The target is Thioredoxin-1 from Nostocales: MLSVNERTFTQEVLESSVPVLVNFEAPWCGLCRIIHPLLLQFQAECGDELKLVGVNADQNFKLSNTYRLKSLPTLLLIEKGIVKQRLEGFPGKDDLRQALEAIKFTYTSHEKIDIAGVRGQGAGGKNYSNHN

The starting binder is a 69-residue miniprotein: DEDFEGLLRNFRIFMRQRSGYKDIGRKYYRAIEALARKYERTGDEKYLEKAKALRAQLVKEVVRLAEAQ

A model of the two together, with the target as the first chain:
Amino acid sequence: MLSVNERTFTQEVLESSVPVLVNFEAPWCGLCRIIHPLLLQFQAECGDELKLVGVNADQNFKLSNTYRLKSLPTLLLIEKGIVKQRLEGFPGKDDLRQALEAIKFTYTSHEKIDIAGVRGQGAGGKNYSNHN
Amino acid sequence: DEDFEGLLRNFRIFMRQRSGYKDIGRKYYRAIEALARKYERTGDEKYLEKAKALRAQLVKEVVRLAEAQ
């Protein structure tokens, strides 16, 4: 997972040619550690169609203020410099997993090949906080 | 002053989410707040640097305790 700071955020996130999932985290955050393997798996599944970056909120105070962080982890899906989704306050990794699957379906051409020849459930609904 | 705003924001998140470390967190928070007041009265950057050092010390301690299982 690429580490991004206040000096590289514009180039790596705001000016990215693909959607970027930004994971705000901190060393003291237990849930941040628990979800890290899930995020790495998600990154591998998305390939070059979606970028995953990490930001240490404790070393990037201006970014923490800009995005009004209220809890960690907070994940922002940013496309063309605009926050499209905000994932925060989830109790565990299973809630995050469902949201990540919806993002993958929406923003990548990753195939869900079903042996039965019928499209699987990859066309499931998008689950975001319904506001922003 | 912006550095203090961000430091305090993230500190409040820490205290809310790490209730097992709340007592040590409050001690550091009060010390950092006192340094912020001294900085506001004097403009002396040593108080900001000391506040950053205290925060770094707390983060290091919490990470060490969490890694002990």
């Amino acid at each position: 997972m690429l580490s991004v700071n206040e000096r590289t955020f514009t180039q790596e996130v705001l000016e990215s040619s693909v959607p970027v999932l930004v994971n705000f985290e901190a060393p003291w955050c237990g849930l941040c550690r628990i979800i890290h393997p899930l995020l790495l798996q998600f990154q591998a599944e998305c390939g070059d169609e979606l970028k995953l970056v990490g930001v240490n909120a404790d070393q990037n105070f201006k970014l923490s203020n800009t995005y009004r962080l209220k809890s960690l982890p907070t994940l922002l899906l940013i496309e063309k410099g605009i926050v499209k989704q905000r994932l925060e306050g989830f109790p565990g990794k299973d809630d995050l997993r469902q949201a990540l699957e919806a993002i993958k379906f929406t923003y990548t051409s990753h195939e869900k090949i079903d042996i039965a020849g019928v499209r699987g459930q990859g066309a499931g609904g998008k689950n975001y906080s319904n506001h922003n | 002053d912006e550095d203090f705003e961000g430091l305090l924001r993230n500190f409040r998140i820490f205290m809310r989410q790490r209730s097992g470390y709340k007592d040590i967190g409050r001690k550091y928070y009060r010390a950092i707040e006192a340094l912020a007041r001294k900085y506001e009265r004097t403009g002396d950057e040593k108080y900001l640097e000391k506040a950053k050092a205290l925060r770094a010390q707390l983060v290091k301690e919490v990470v060490r305790l969490a890694e002990a299982q």

The site runs from the target's W28, in an exposed loop, past A57 and D58 to a short helix carrying F61, K62, S64 and N65, then into the loop from R68 to L72. The binder meets it mainly with its first and third helices. All structures and outcomes here are computed predictions, not measurements. Every swap is made in the binder, and each variant is built from and compared with the incumbent, the best design so far.

Q: The binder's F14, in the first helix, rests against the target's W28. Is F14H predicted to bind better or worse than the starting design?

A: Worse; predicted binding drops. No reliable pose emerges, so there are no new contacts to read. Histidine is smaller and more polar than phenylalanine, and probably makes a poorer partner for the tryptophan ring.

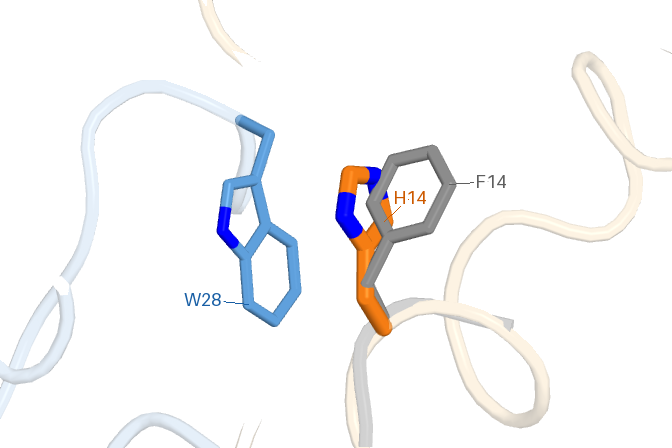
F14H beside the target's W28, with the old side chain gray, the new one orange and target residues blue. The close-ups each come from a single predicted structure, whose polar contacts are dashed; the discussion ignores those that don't recur across predictions.

Q: The binder's loop residue R18 hydrogen-bonds to the backbone of the target's W28 and lies against that residue, as does V62 from the third helix. What does R18P with V62A do?

A: It leaves predicted binding about unchanged. P18 makes no lasting contact, while A62 still reaches W28. The binder's Q17 leaves the target's S71 and L72 for W28, and the binder's Y21 takes over the backbone bond and packing, which may offset the losses.

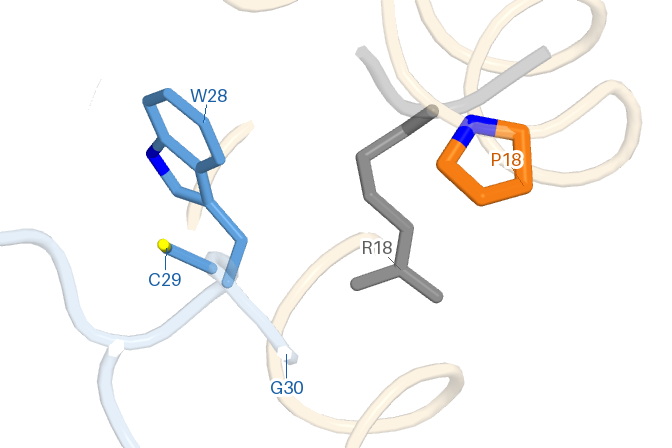
R18P near the target's W28, C29 and G30.

Q: In the third helix, the binder's R55 forms a salt bridge and a backbone hydrogen bond with the target's D58, and leans on F61. Could R55Y give a tighter predicted hold?

A: Yes, a much tighter hold in the model, and this variant becomes the incumbent. Y55 hydrogen-bonds to D58 and packs against both D58 and F61. The binder's K52 also reaches F61, and its Q17 replaces R18 in packing against W28. A rigid ring with a hydroxyl likely suits this half-aromatic, half-polar patch better than a flexible charged chain.

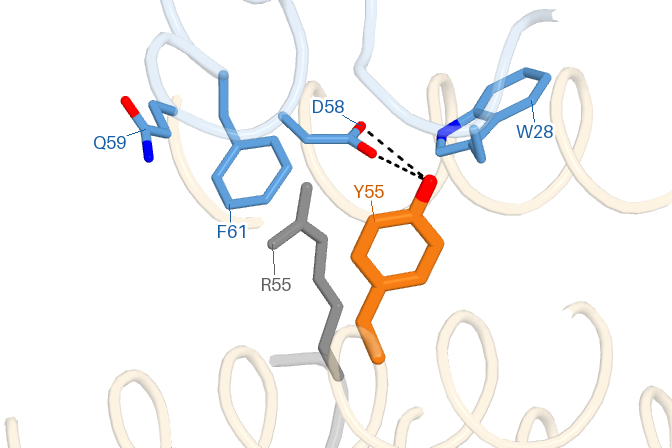
R55Y with the target's W28, D58, Q59 and F61.

Q: The binder's D3 touches the target's K62 and sits near the like-charged E6. The binder's Q17 contacts the target's W28 and S71 and bonds to the L72 backbone. True or false: D3P with Q17A is predicted to bind less tightly?

A: False; predicted binding is roughly equal. P3 only brushes F61 and A17 only brushes W28, while the binder's R9 gains a hydrogen bond to the target's N65. The lost contacts may matter little, or the new bond and the removed charge repulsion may balance them.

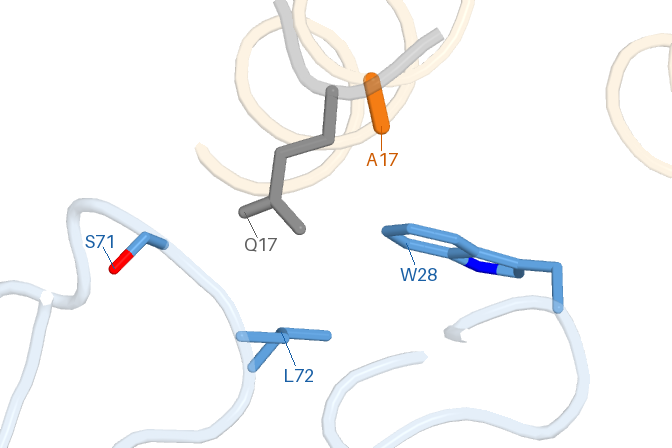
Q17A with the target's W28, S71 and L72.

Q: The binder's E2 grazes the target's F61, K62 and N65. Its N10 packs against the target's A57 and F61 and hydrogen-bonds to D58, S64 and the A57 backbone. Does binding get worse or better with E2A and N10R?

A: Much worse, by prediction. A2 grazes the same residues. R10 keeps the A57 bond, packs against A57, F61 and S64, and gains a salt bridge to D58, so the contacts don't explain the drop. Burying a bulky charge here may be costly, but neither swap is tested alone.

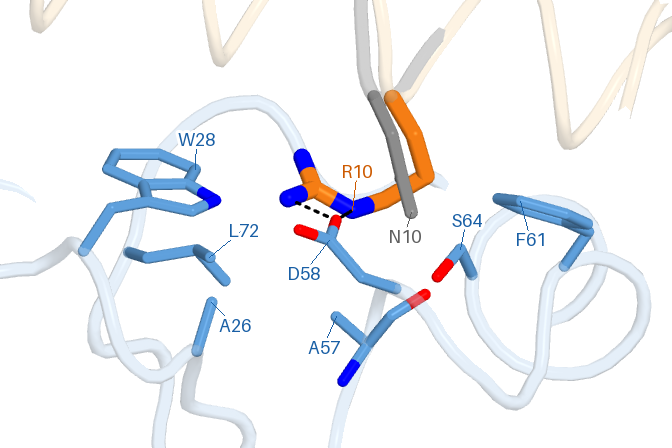
N10R among the target's A26, W28, A57, D58, F61, S64 and L72.

Q: The binder's L7 lies against the target's F61, and its R16 hydrogen-bonds to the backbone of the target's K70. Would L7Q with R16M be expected to bind better or worse?

A: Worse; predicted binding drops steeply, and the model finds no convincing pose. Glutamine puts a polar amide where a hydrophobic side chain met a ring, and methionine cannot make arginine's hydrogen bond. Either or both could be responsible.

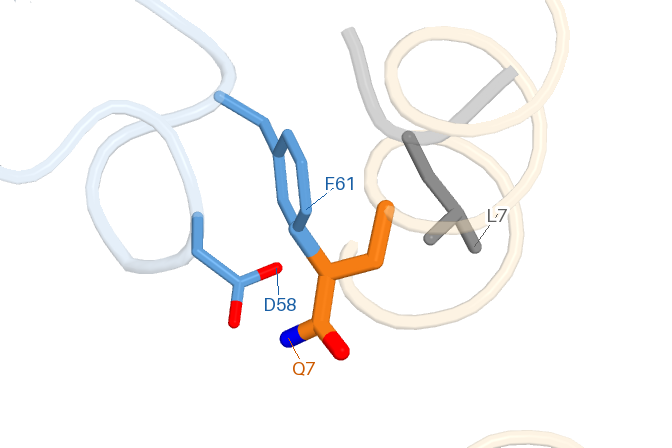
L7Q near the target's D58 and F61.

Q: What does L7M alone do at that same contact with the target's F61?

A: It badly impairs predicted binding. M7 still packs against F61, and the binder's V63 gains contact with the target's P27, so the contacts offer no clear cause. Perhaps leucine's branched shape fits the ring in a way that longer, more flexible chains do not.

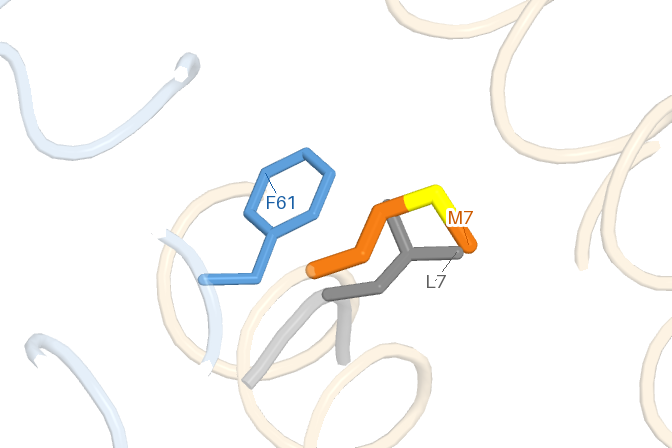
L7M against the target's F61.

Q: The binder's D3 lies next to the target's K62, with the target's acidic E6 nearby. Could D3E tighten the predicted hold?

A: No, the modelled hold stays similar. E3 reaches F61 as well as K62, and the binder's R18 and V63 settle against the target's W28, but the binder's E5 loses its bond to the target's N65. This end of the helix seems tolerant.

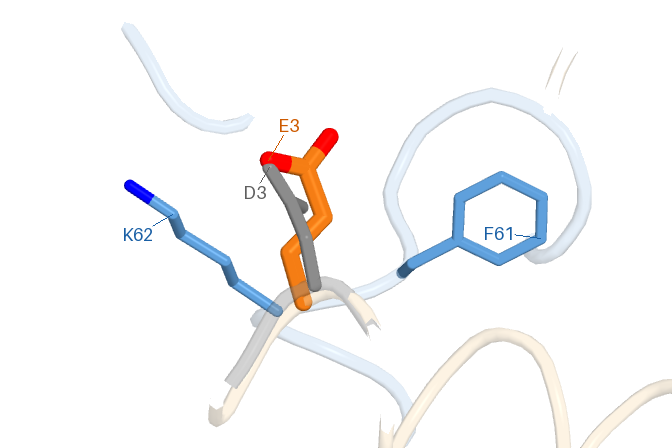
D3E beside the target's F61 and K62.

Q: The binder's R9 lies along the target's R68 and L69, hydrogen-bonding to both backbones. True or false: R9H is predicted to bind less tightly than the incumbent?

A: True, far less tightly in the model. H9 keeps the packing and the L69 bond but loses the R68 bond. The binder's E5 and N10 also lose their bonds to the target's N65 and D58. Arginine's reach and multiple donors probably hold this loop in a way histidine cannot.

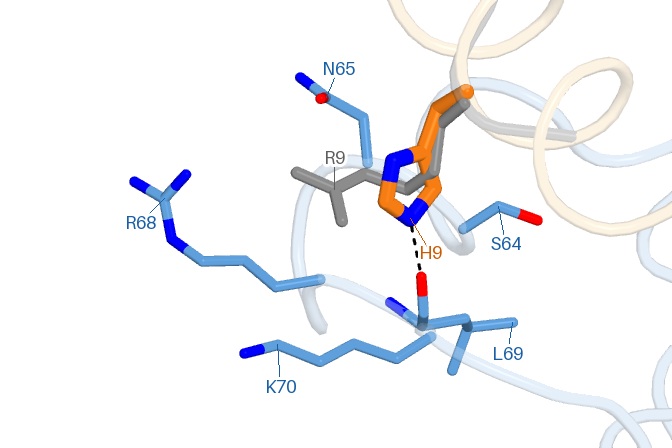
R9H with the target's S64, N65, R68, L69 and K70.

Q: The binder's G6 makes only faint contact with the target's F61 and N65. Does binding get worse or better with G6V?

A: Much worse, the model predicts, with no dependable pose. Glycine has no side chain, and probably lets the first helix sit close to the target where valine would collide. Faint contact need not mean spare room.

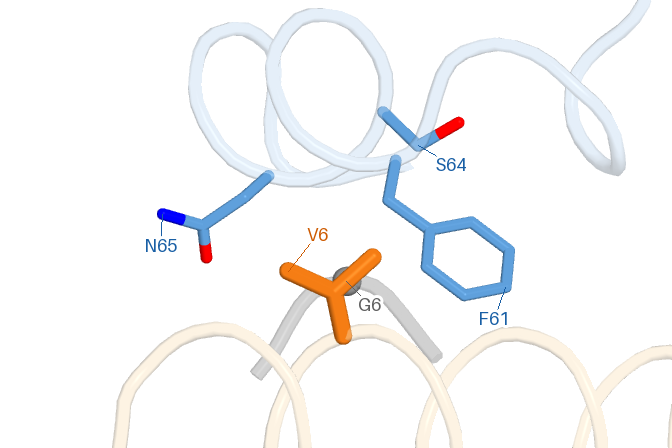
G6V facing the target's F61, S64 and N65.

Q: The binder's I13 packs along the target's L69, K70 and S71, and its V63 just reaches the target's W28. Is I13V with V63E expected to bind better or worse?

A: Neither; the prediction is about the same. V13 keeps K70 and S71 but trades L69 for W28, while E63 packs against W28 and bonds to its backbone. Valine may be an adequate branched substitute, or E63 may cover a small loss.

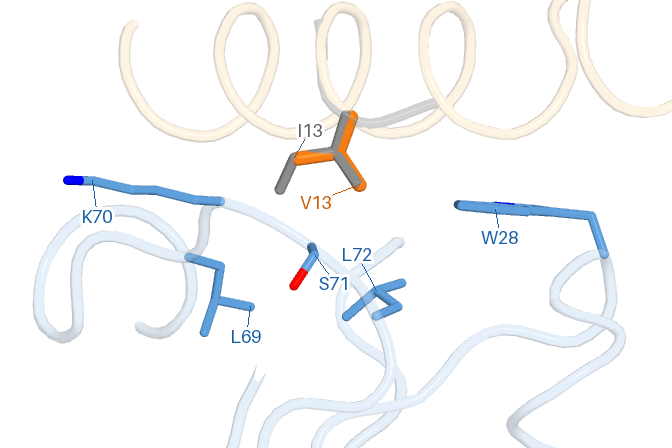
I13V with the target's W28 and L69 through L72.

Q: The binder's E5 hydrogen-bonds to the target's N65. What does E5D do?

A: It leaves predicted binding essentially unchanged. The shorter D5 loses the bond and only skims N65, suggesting that this peripheral bond contributes little.

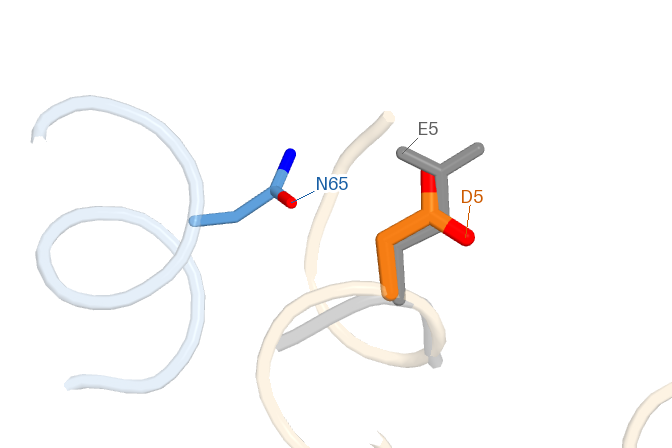
E5D near the target's N65.

Q: The binder's R16 bonds to the target's K70 backbone, and its Y55 bonds to the target's D58 while covering D58 and F61. Could R16M with Y55Q give a tighter predicted hold?

A: No, a much looser one in the model. M16 loses the bond and hardly reaches K70 and S71. Q55 keeps the same kinds of contact as tyrosine, but without a ring. Losing that ring plausibly hurts, yet R16M appears in both this steep drop and the one with L7Q, so the blame cannot be divided.

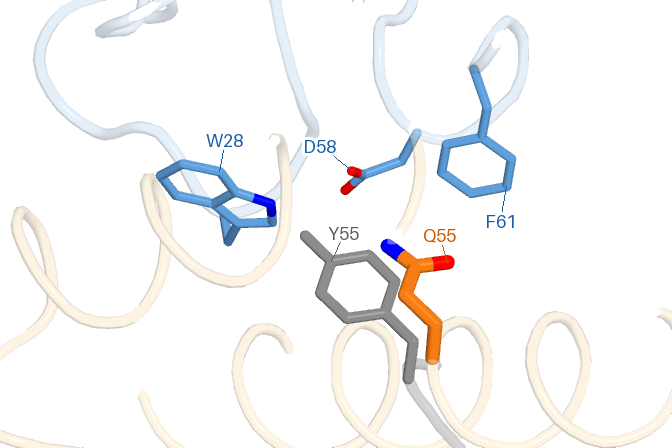
Y55Q with the target's W28, D58 and F61.

Q: The binder's N10 hydrogen-bonds to the target's A57, D58 and S64 and touches F61, and its R18 bonds to the target's W28 backbone. True or false: N10M with R18Y is predicted to bind less tightly?

A: False; it is predicted to bind more tightly, and becomes the incumbent, retaining Y55. M10 gives up the hydrogen bonds and packs against A57, F61, S64 and L72. Y18 keeps the backbone bond and adds packing against W28, while the binder's Q17 loses its bond to L72. Added nonpolar contact likely outweighs the lost bonds, though neither swap can take sole credit.

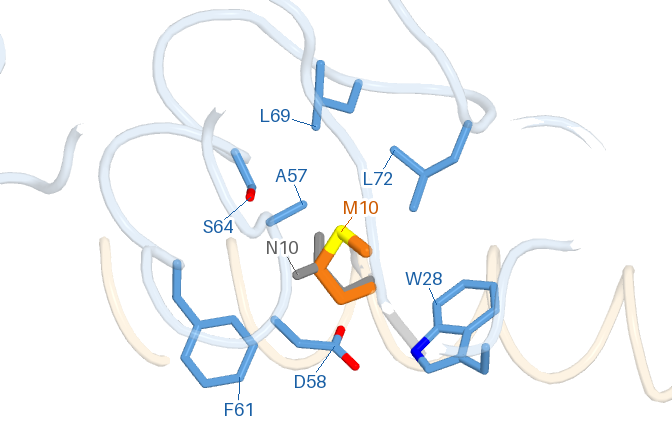
N10M among the target's W28, A57, D58, F61, S64, L69 and L72.

Q: The binder's E61, in the third helix, has no consistent contact with the target. Does binding get worse or better with E61I?

A: Most likely neither, according to the prediction. I61 also stays clear of the target, which probably explains why the lost charge matters so little.

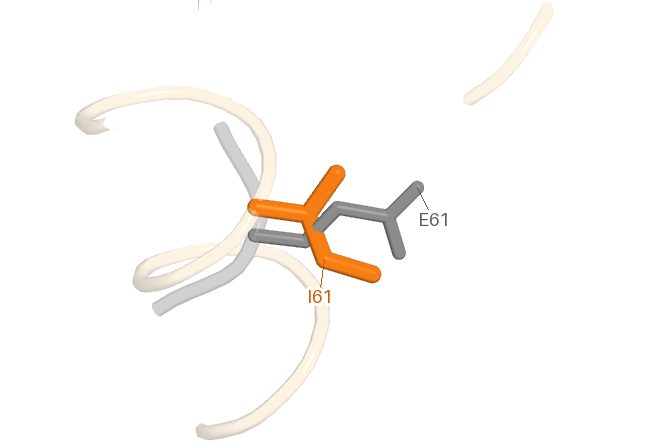
E61I, with no target residue close enough to draw.

Q: The binder's G6 skims the target's F61 and N65, and its I13 rests on the target's L69, K70 and S71. Would G6N with I13P be expected to bind better or worse?

A: Worse; predicted binding falls sharply, and no trustworthy pose results. Asparagine may crowd position 6, as valine appears to, and proline tends to disrupt a helix. Either could be enough.

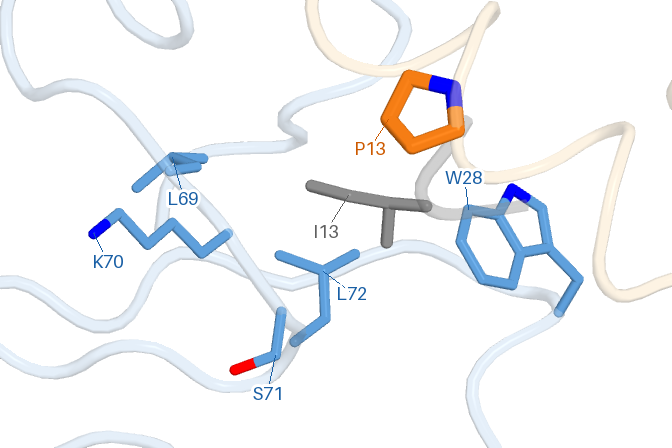
I13P laid onto the earlier design's pose, with the target's W28 and L69 through L72.

Q: The binder's A31, in the second helix, makes no regular contact with the target. What does A31K do?

A: It leaves predicted binding about where it was. K31 finds no steady partner on the target either, so its charge presumably has little bearing on the interface.

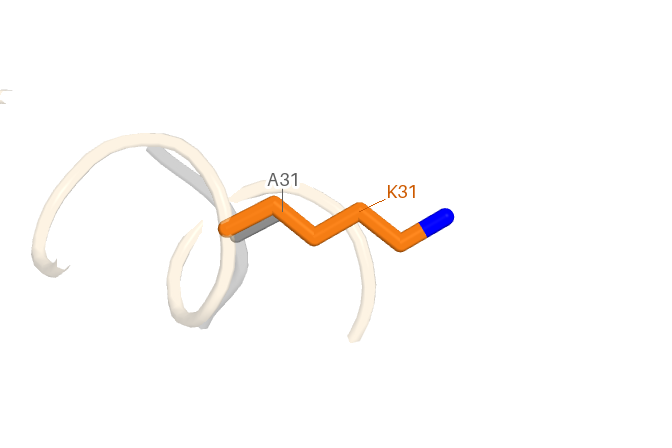
A31K, with no target residue near enough to show.

The best design overall carries R55Y, N10M and R18Y. It has a confidently modelled interface and is predicted to bind far better than the start: DEDFEGLLRMFRIFMRQYSGYKDIGRKYYRAIEALARKYERTGDEKYLEKAKALYAQLVKEVVRLAEAQ

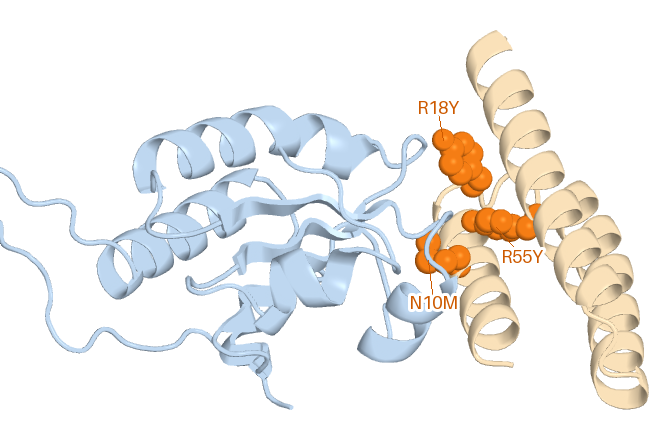
The final complex, with the target pale blue, the binder pale orange and side chains that differ from the start as orange spheres.

For this target, the predictions favor covering its two exposed rings, F61 and W28, with well-fitted hydrophobic side chains. At F61, that means leucine at binder position 7 and tyrosine at 55, which also hydrogen-bonds to the target's D58. At W28, it means phenylalanine at binder position 14, supported by Q17 and V59. Methionine at 10, reaching the target's A57, F61, S64 and L72, is favored together with tyrosine at 18 against W28.

Along the target's R68 to S71 loop, the predictions favor arginine at binder position 9 for backbone hydrogen bonding, a branched hydrophobic residue at 13 and, less certainly, arginine at 16. Position 6 is best left as glycine. They argue against histidine at 9 or 14 and even methionine at 7, and, from paired swaps only, against arginine at 10, proline at 13 and glutamine at 7 or 55. Binder positions 3, 5, 31 and 61 tolerate the swaps tried, with no predicted gain.